Target, a type II toxin-antitoxin system RelE/ParE family toxin: MSLPVRTTRESDEQIRQIDDWWRTNRPTAPDLFLHELTTAFEIIGDAPYIGRAYRRSPIPATRRFLLAACRYHVYYVPQTSDVIVLAVWHARRGAGPPLRVS

Starting nanobody, numbered sequentially along the chain: QVQLVESGGGLVQAGGSLRLSCAASGSISSINFMGWYRQAPGKERELVAAISIKLGTAYYADSVKGRFTISRDNAKNTVYLQMNSLKPEDTAVYYCAAKLYGERGKYWGQGTQVTVSS

The two are predicted to dock like this:
Amino acid sequence: MSLPVRTTRESDEQIRQIDDWWRTNRPTAPDLFLHELTTAFEIIGDAPYIGRAYRRSPIPATRRFLLAACRYHVYYVPQTSDVIVLAVWHARRGAGPPLRVS
Amino acid sequence: QVQLVESGGGLVQAGGSLRLSCAASGSISSINFMGWYRQAPGKERELVAAISIKLGTAYYADSVKGRFTISRDNAKNTVYLQMNSLKPEDTAVYYCAAKLYGERGKYWGQGTQVTVSS
């Protein structure tokens, strides 16, 4: 029913860097990013197609899910038995994340 | 431990509206999100809508977006699903669910039947 949500080396590193930044630079809400991200992973696992199609990706079936409170997008691909998170990227950063077919 | 009580289901003509309610009790401070799932005969249970209790952010399945609205009343520990423009394909048992921080799985209500006639 719910698919497991997995990260790549790249998206995991992005998550760690963003979480470190939030804890340092948002002392009144230091865990907001991680809380919102954790909720999003649960929702995506339950409903893998809930994000919007992201047509700029060279990786087919890439979807984008907004973390509205912290203003990041989760970029991910639903697969048969899991969901792969490709990137976590600030929503207002113009070019979007560097997604690559490997 | 959380108990969930749904109400508001019933029989309605296509194009009509219903409002479902789900009251939560117990360890409610630990709830991450609450949501509505539905199961039609012979199909898997599917997410309809969810709402983050802390943040208030709502999420919807594509099949209901624009027709259904999930909302919360934190003072009453209750979430609502306003279902408008109902279609026969919305016929299902609707279950309230709560996901708690740090726990596997979800807590589920007993379900309430929604039947939409043509």

All structures and binding outcomes here were predicted by computation, and none is an experimental result.

## Step 1: K54L+L55I

There was reason to expect that K54L+L55I made binding neither stronger nor weaker. In the binder's CDR2, L54 packed on target H35, which lysine had only grazed. I55 kept the leucine's contacts with target L32 and E36 and added H35. This patch seemed to accept either branched hydrocarbon at 55, but the starting design remained the parent.

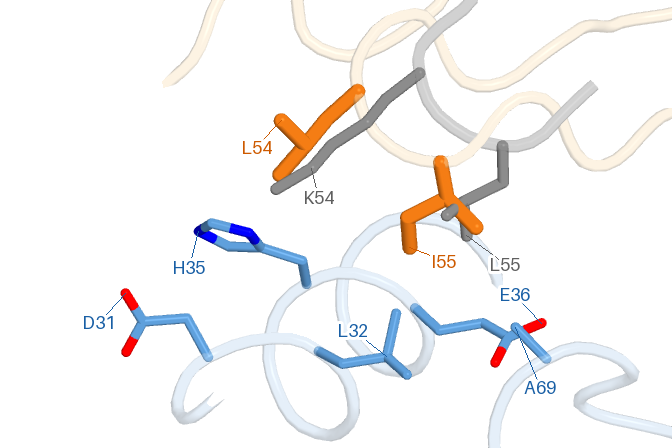
K54L+L55I near target L32, H35 and E36, with old side chains in gray, new ones in orange and target residues in blue. Here and below, any dashes link polar atoms that lie close in one sampled model; the description keeps to bonds found in a majority of the models.

## Step 2: F33S+K54D

Incorporating F33S+K54D reduced predicted affinity. In CDR1, F33 had covered target T39, E42 and I43, whereas the small serine only brushed T39. D54 found no steady partner. Lost nonpolar surface was a likely cost, and an acid near target D31 may have been another.

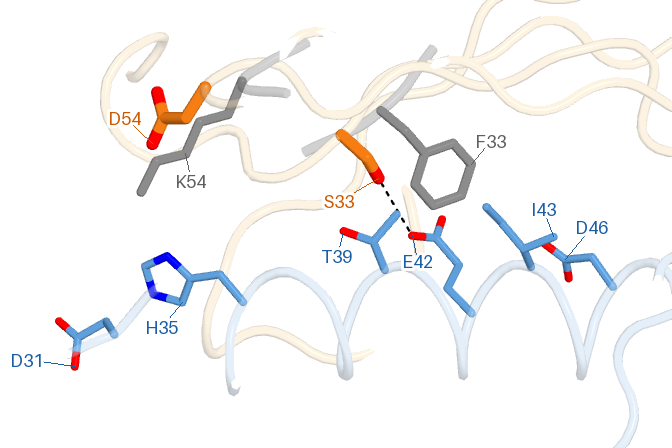
F33S+K54D with target D31, H35, T39, E42 and I43.

## Step 3: F33H+K99L

The prediction suggested that F33H+K99L left affinity lower. H33 touched target T39 and E42 but no longer I43. In CDR3, L99 still lay against target E42, but an uncharged side chain could not keep the lysine's salt bridge. Either loss could have mattered.

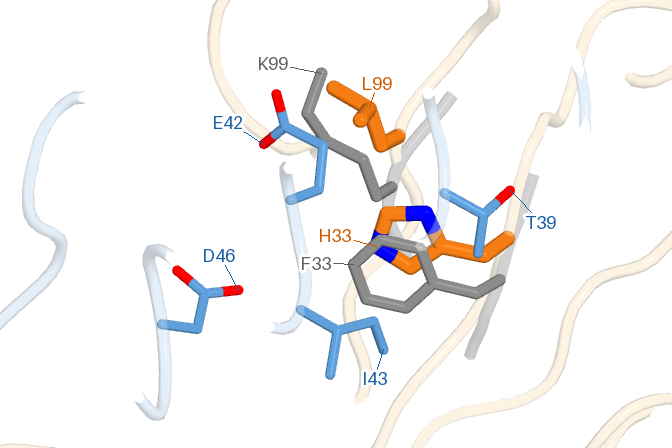
F33H+K99L with target T39, E42 and I43.

## Step 4: N32R+A50G

The N32R+A50G variant was predicted to perform far worse than the parent. Binder N32 had hydrogen-bonded to target T39, and A50 in CDR2 had lightly touched target I43. The variant could not be placed reliably on the target, so contacts offered no explanation.

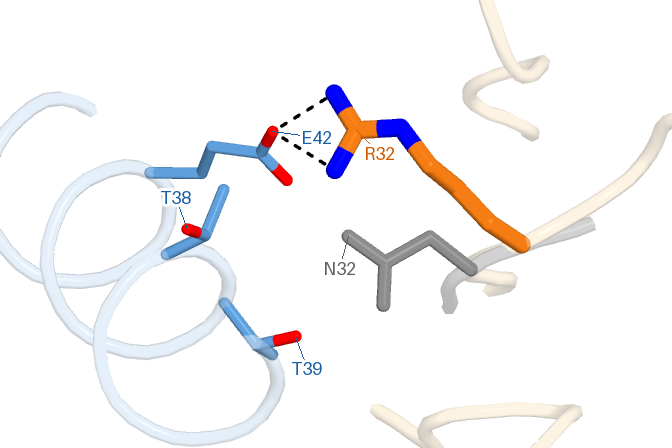
N32R with target T38, T39 and E42.

## Step 5: N32R+T57S

Swapped into the parent, N32R+T57S left predicted binding about the same and was not kept. R32 traded the hydrogen bond to target T39 for packing, while S57 in CDR2 hydrogen-bonded to target E36, which threonine had hardly reached. Arginine's acceptance here cast suspicion on A50G in step 4, perhaps because glycine loosened the backbone, though S57 could have masked a cost.

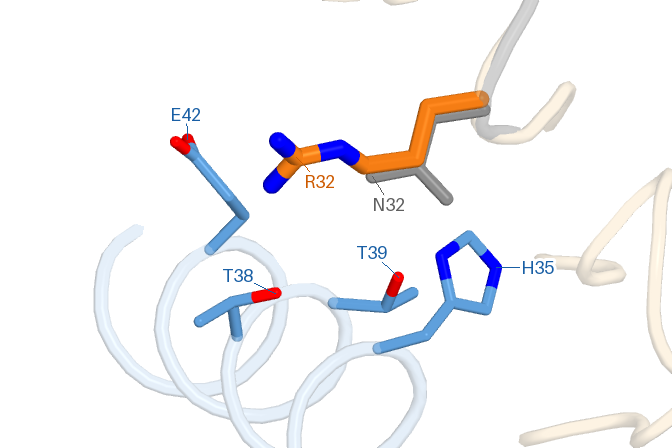
N32R with target H35, T38, T39 and E42.

## Step 6: F33M+T57S

For F33M+T57S, the computed verdict was neutral, and the parent stayed. M33 packed on target T39 and E42 without reaching I43, suggesting that an aromatic ring was dispensable. S57 only skimmed target E36, A68 and A69, so its earlier hydrogen bond did not look dependable.

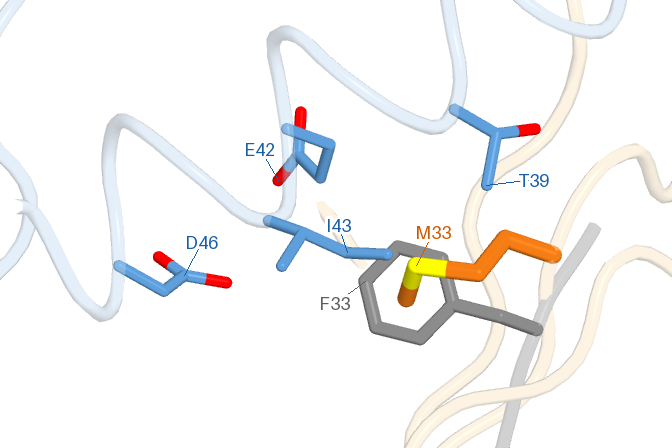
F33M with target T39, E42 and I43.

## Step 7: N32M+F33I

There was reason to expect that N32M+F33I made binding stronger, and this became the parent. M32 replaced the hydrogen bond to target T39 with packing on T38 and T39. I33 held target T39 and E42, giving up I43, and binder Y59 gained contact with T39. Nonpolar side chains plausibly suited the threonine methyl groups on this helix, although neither mutation was tried alone.

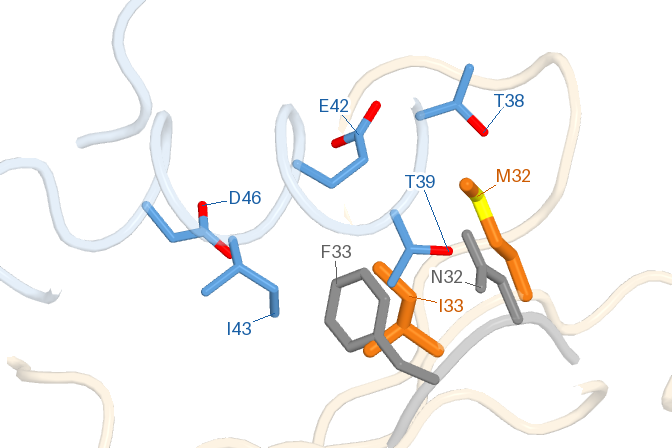
N32M+F33I with target T38, T39, E42 and I43.

## Step 8: A50R+Y101W

Incorporating A50R+Y101W sharply reduced predicted affinity, and no trustworthy complex emerged. Binder A50 had sat close to target I43, while Y101 in CDR3 had packed on and hydrogen-bonded to target H35. A long, charged arginine may have fitted poorly beside the isoleucine, but the bulkier tryptophan could also have been responsible.

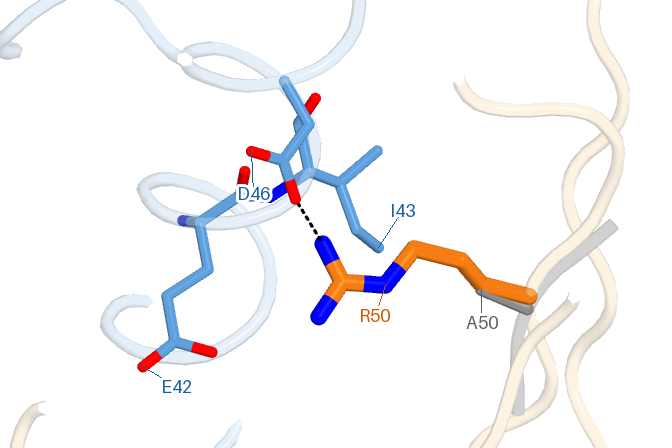
A50R with target E42, I43 and D46.

## Step 9: T57R+K99R

It seemed from the model that T57R+K99R left affinity lower. R99 preserved both the packing and the salt bridge with target E42. R57 reached target A68, but binder L55 lost target L32. That lost hydrophobic contact was a possible cause, and keeping the charge at 99 did not protect the design.

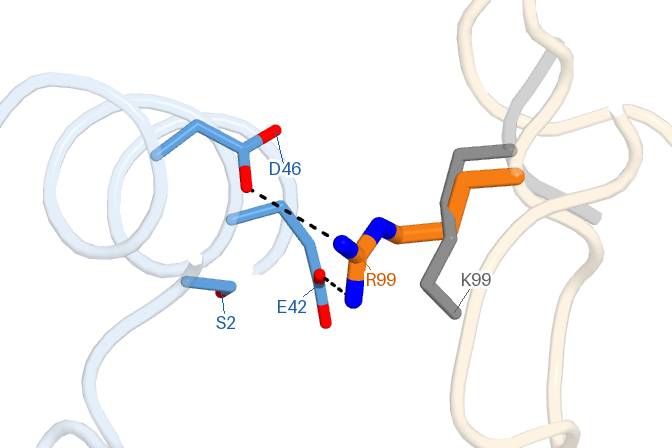
K99R with target E42 and D46.

## Step 10: T57I+Y101E

Against the target, T57I+Y101E was predicted to perform better than the parent, and it was carried forward. I57 packed on target A69, a natural nonpolar partner, where threonine had only grazed E36. E101 gave up the tyrosine's hydrogen bond and packing with target H35 and kept only marginal contact. The contacts therefore pointed to I57 as the source of the gain, without isolating it.

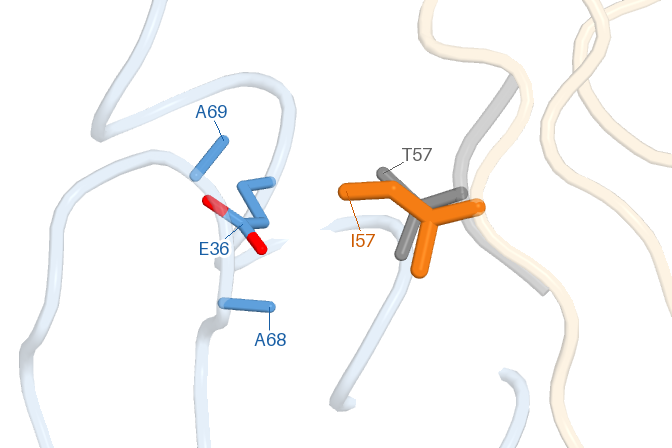
T57I with target E36, A68 and A69.

## Step 11: S52D+K54R

Swapped into the parent, S52D+K54R boosted predicted binding and was adopted. In CDR2, S52 had been at the edge of contact with target H35 and T39, whereas D52 packed on and hydrogen-bonded to both. R54 kept the packing on H35 that lysine made in this parent and added a salt bridge to target D31. Binder M32 also reached H35. A short carboxylate appeared well matched to two hydrogen-bond donors one helical turn apart, and arginine to the nearby acid.

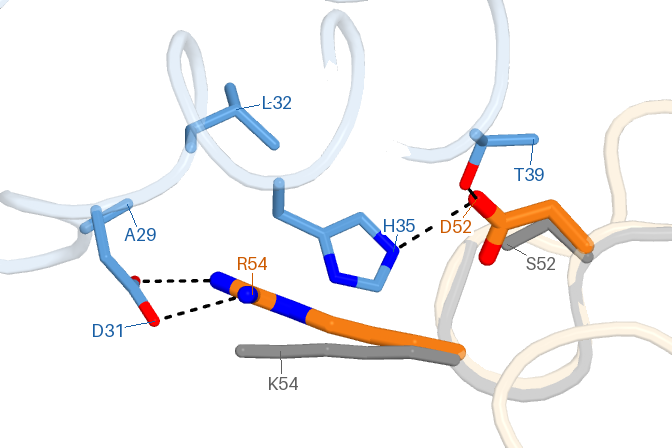
S52D+K54R with target D31, H35 and T39.

## Step 12: I57T+Y59L

For I57T+Y59L, the predicted verdict was unfavorable. Restoring threonine at 57 removed the contact with target A69. In CDR2, L59 retained target I43 and F65 but lost the tyrosine's reach to T39, and binder M32 came away from target H35 and T39. Thinner packing at several points probably accounted for the decline.

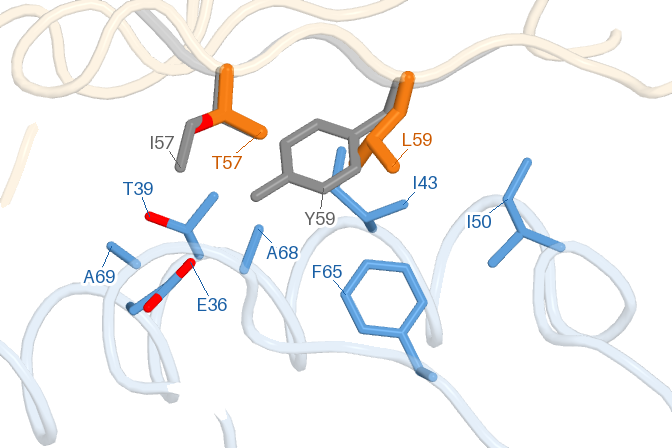
I57T+Y59L with target T39, I43, F65 and A69.

## Step 13: D52L+R54A

There was reason to expect that D52L+R54A made binding much weaker. L52 packed on target T39 but could form neither of the aspartate's hydrogen bonds, and A54 was too short to reach target D31 or H35. Binder M32 also lost target T38, and L55 lost target H35 and E36. The polar pair may thus have helped seat its neighbors.

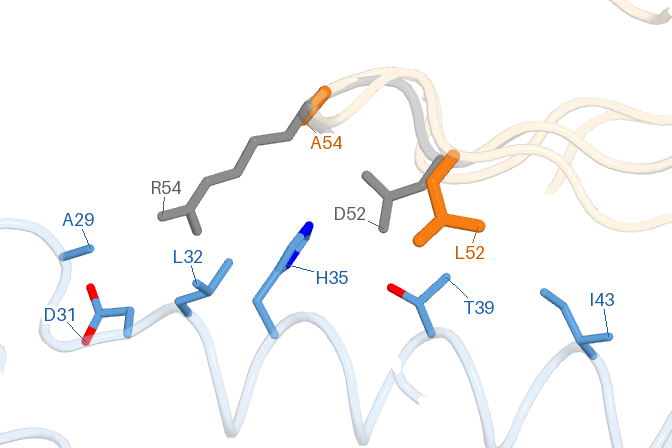
D52L+R54A with target D31, H35 and T39.

## Step 14: A50V+L55F

Incorporating A50V+L55F greatly reduced predicted affinity. V50 packed on target I43 more fully than alanine had, and F55 kept target L32 and H35 while exchanging E36 for A69. However, binder D52 lost its packing on target H35, and Y59 lost target T39. The added bulk may have pushed CDR2 out of its fit.

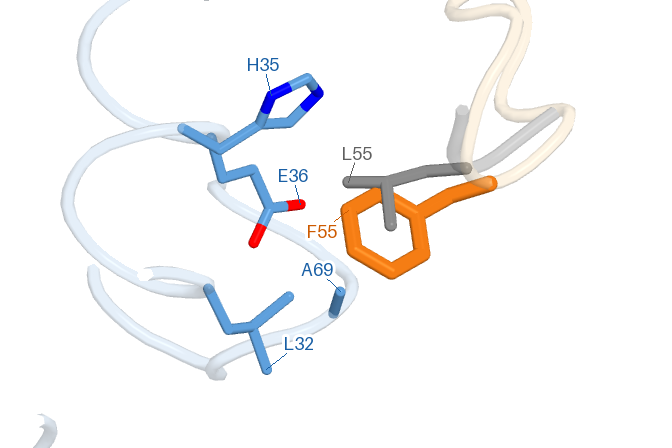
L55F with target L32, H35, E36 and A69.

## Step 15: D52R+Y59F

The computation suggested that D52R+Y59F left affinity far lower, with no dependable binding arrangement to inspect. Arginine reversed the charge and added length where D52 had bonded to target H35 and T39. That seemed more disruptive than removing the hydroxyl from Y59, which had packed on target T39, I43 and F65, but the effects were not separated.

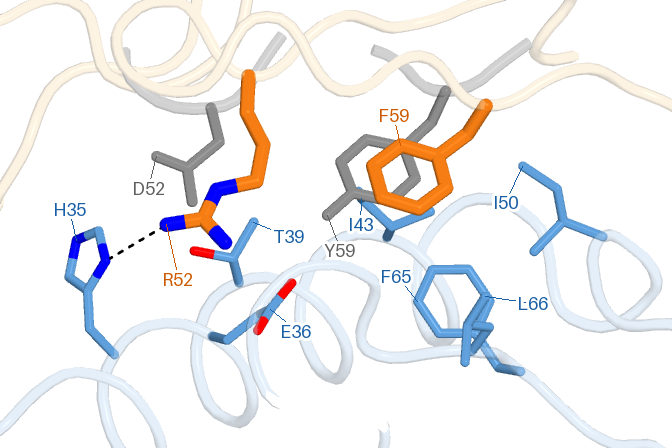
D52R+Y59F with target H35, T39, I43 and F65.

## Step 16: Y59H+K106T

The Y59H+K106T variant performed on par with the parent in the prediction and was not kept. H59 held target I43 and F65 but not T39, and binder M32 lost target H35. In CDR3, T106 gave up the lysine's salt bridge to target D46. Binder K99 formed one with D46 instead, which may have compensated.

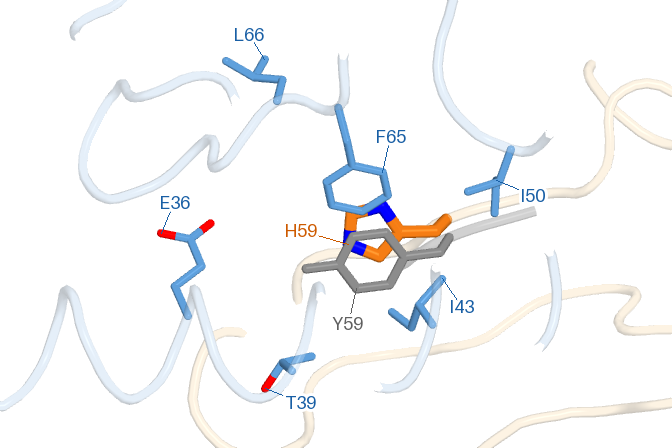
Y59H with target T39, I43 and F65.

## Step 17: I33H+L55D

Swapped into the parent, I33H+L55D severely impaired predicted binding. H33 kept target T39 and replaced packing on E42 with a hydrogen bond. D55 only grazed target H35, abandoning the leucine's contacts with L32 and E36. An acid beside a leucine and a glutamate was a likely mismatch, although histidine at 33 had also accompanied a decline in step 3.

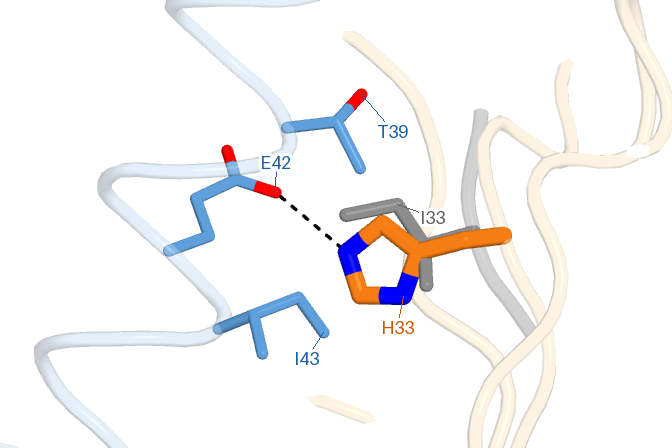
I33H with target T39, E42 and I43.

## Step 18: D52Y+R54H

For D52Y+R54H, the computed verdict was strongly unfavorable, and the binder's position was too uncertain to read contacts. Tyrosine may have been too large for the aspartate's place against target H35 and T39. The shorter, mostly neutral histidine was also unlikely to reproduce the arginine's salt bridge to target D31.

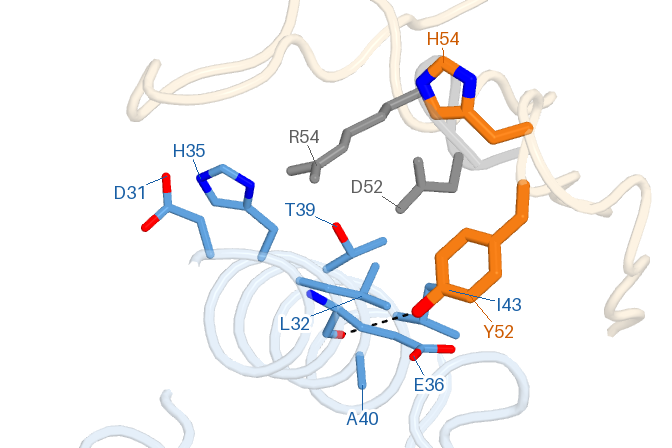
D52Y+R54H with target D31, H35 and T39.

## Step 19: R54N+K106Y

There was reason to expect that R54N+K106Y made binding much weaker. N54 still packed on target H35 and Y106 lay against target D46, but the salt bridges to D31 and D46 were gone. Binder M32 and D52 lost packing on H35, and Y59 lost target T39. Since K106 had been replaceable in step 16, losing R54 was the likelier cause, though tyrosine may have carried its own cost.

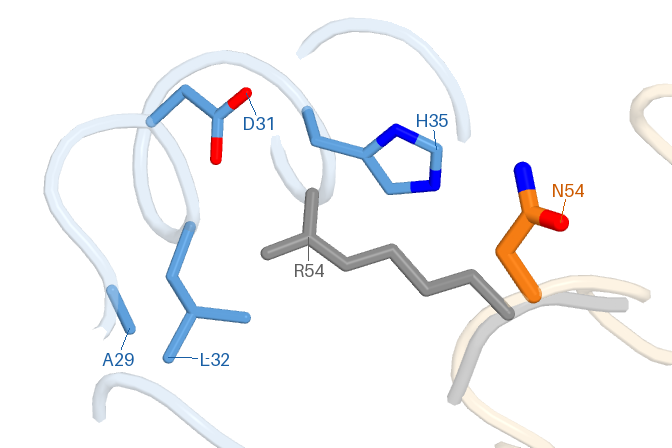
R54N with target D31, L32 and H35.

## The resulting design

The best design came from step 11 and carried N32M+F33I+S52D+K54R+T57I+Y101E. It was predicted to bind far better than the start, with a confidently modelled interface.

Final sequence: QVQLVESGGGLVQAGGSLRLSCAASGSISSIMIMGWYRQAPGKERELVAAIDIRLGIAYYADSVKGRFTISRDNAKNTVYLQMNSLKPEDTAVYYCAAKLEGERGKYWGQGTQVTVSS

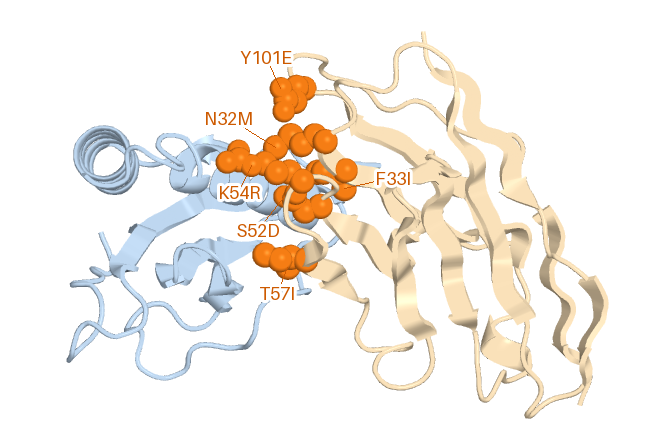
The final complex, with the target in pale blue, the binder in pale orange and side chains that differ from the start as orange spheres.

## What the target wants

The predictions favored a close fit along the target helix from L32 to D46, centered on H35 and T39. They favored nonpolar side chains at binder 32 and 33, with methionine on target H35, T38 and T39 and isoleucine on T39 and E42. In CDR2, the preferred pair was a short acid at 52, bonding to target H35 and T39, and arginine at 54, bridging to target D31. Around these sat a branched hydrocarbon at 55 on target L32, isoleucine at 57 on target A69, and a ring at 59 on target I43 and F65.

Positive charge suited the helix's acidic end, where binder K99 paired with target E42 and K106 with D46, although K106 looked replaceable when K99 took over its partner. Framework Y37 and L47 contacted target D46 and A47 and were never varied.

The predictions disfavored variants that replaced A50, D52, R54 or K99, put serine or histidine at 33, or put an acid or a large ring at 55. Mutations always came in pairs, so these preferences for single positions remain inferences. Overall, a new contact tended not to help when neighboring residues lost their hold on the helix.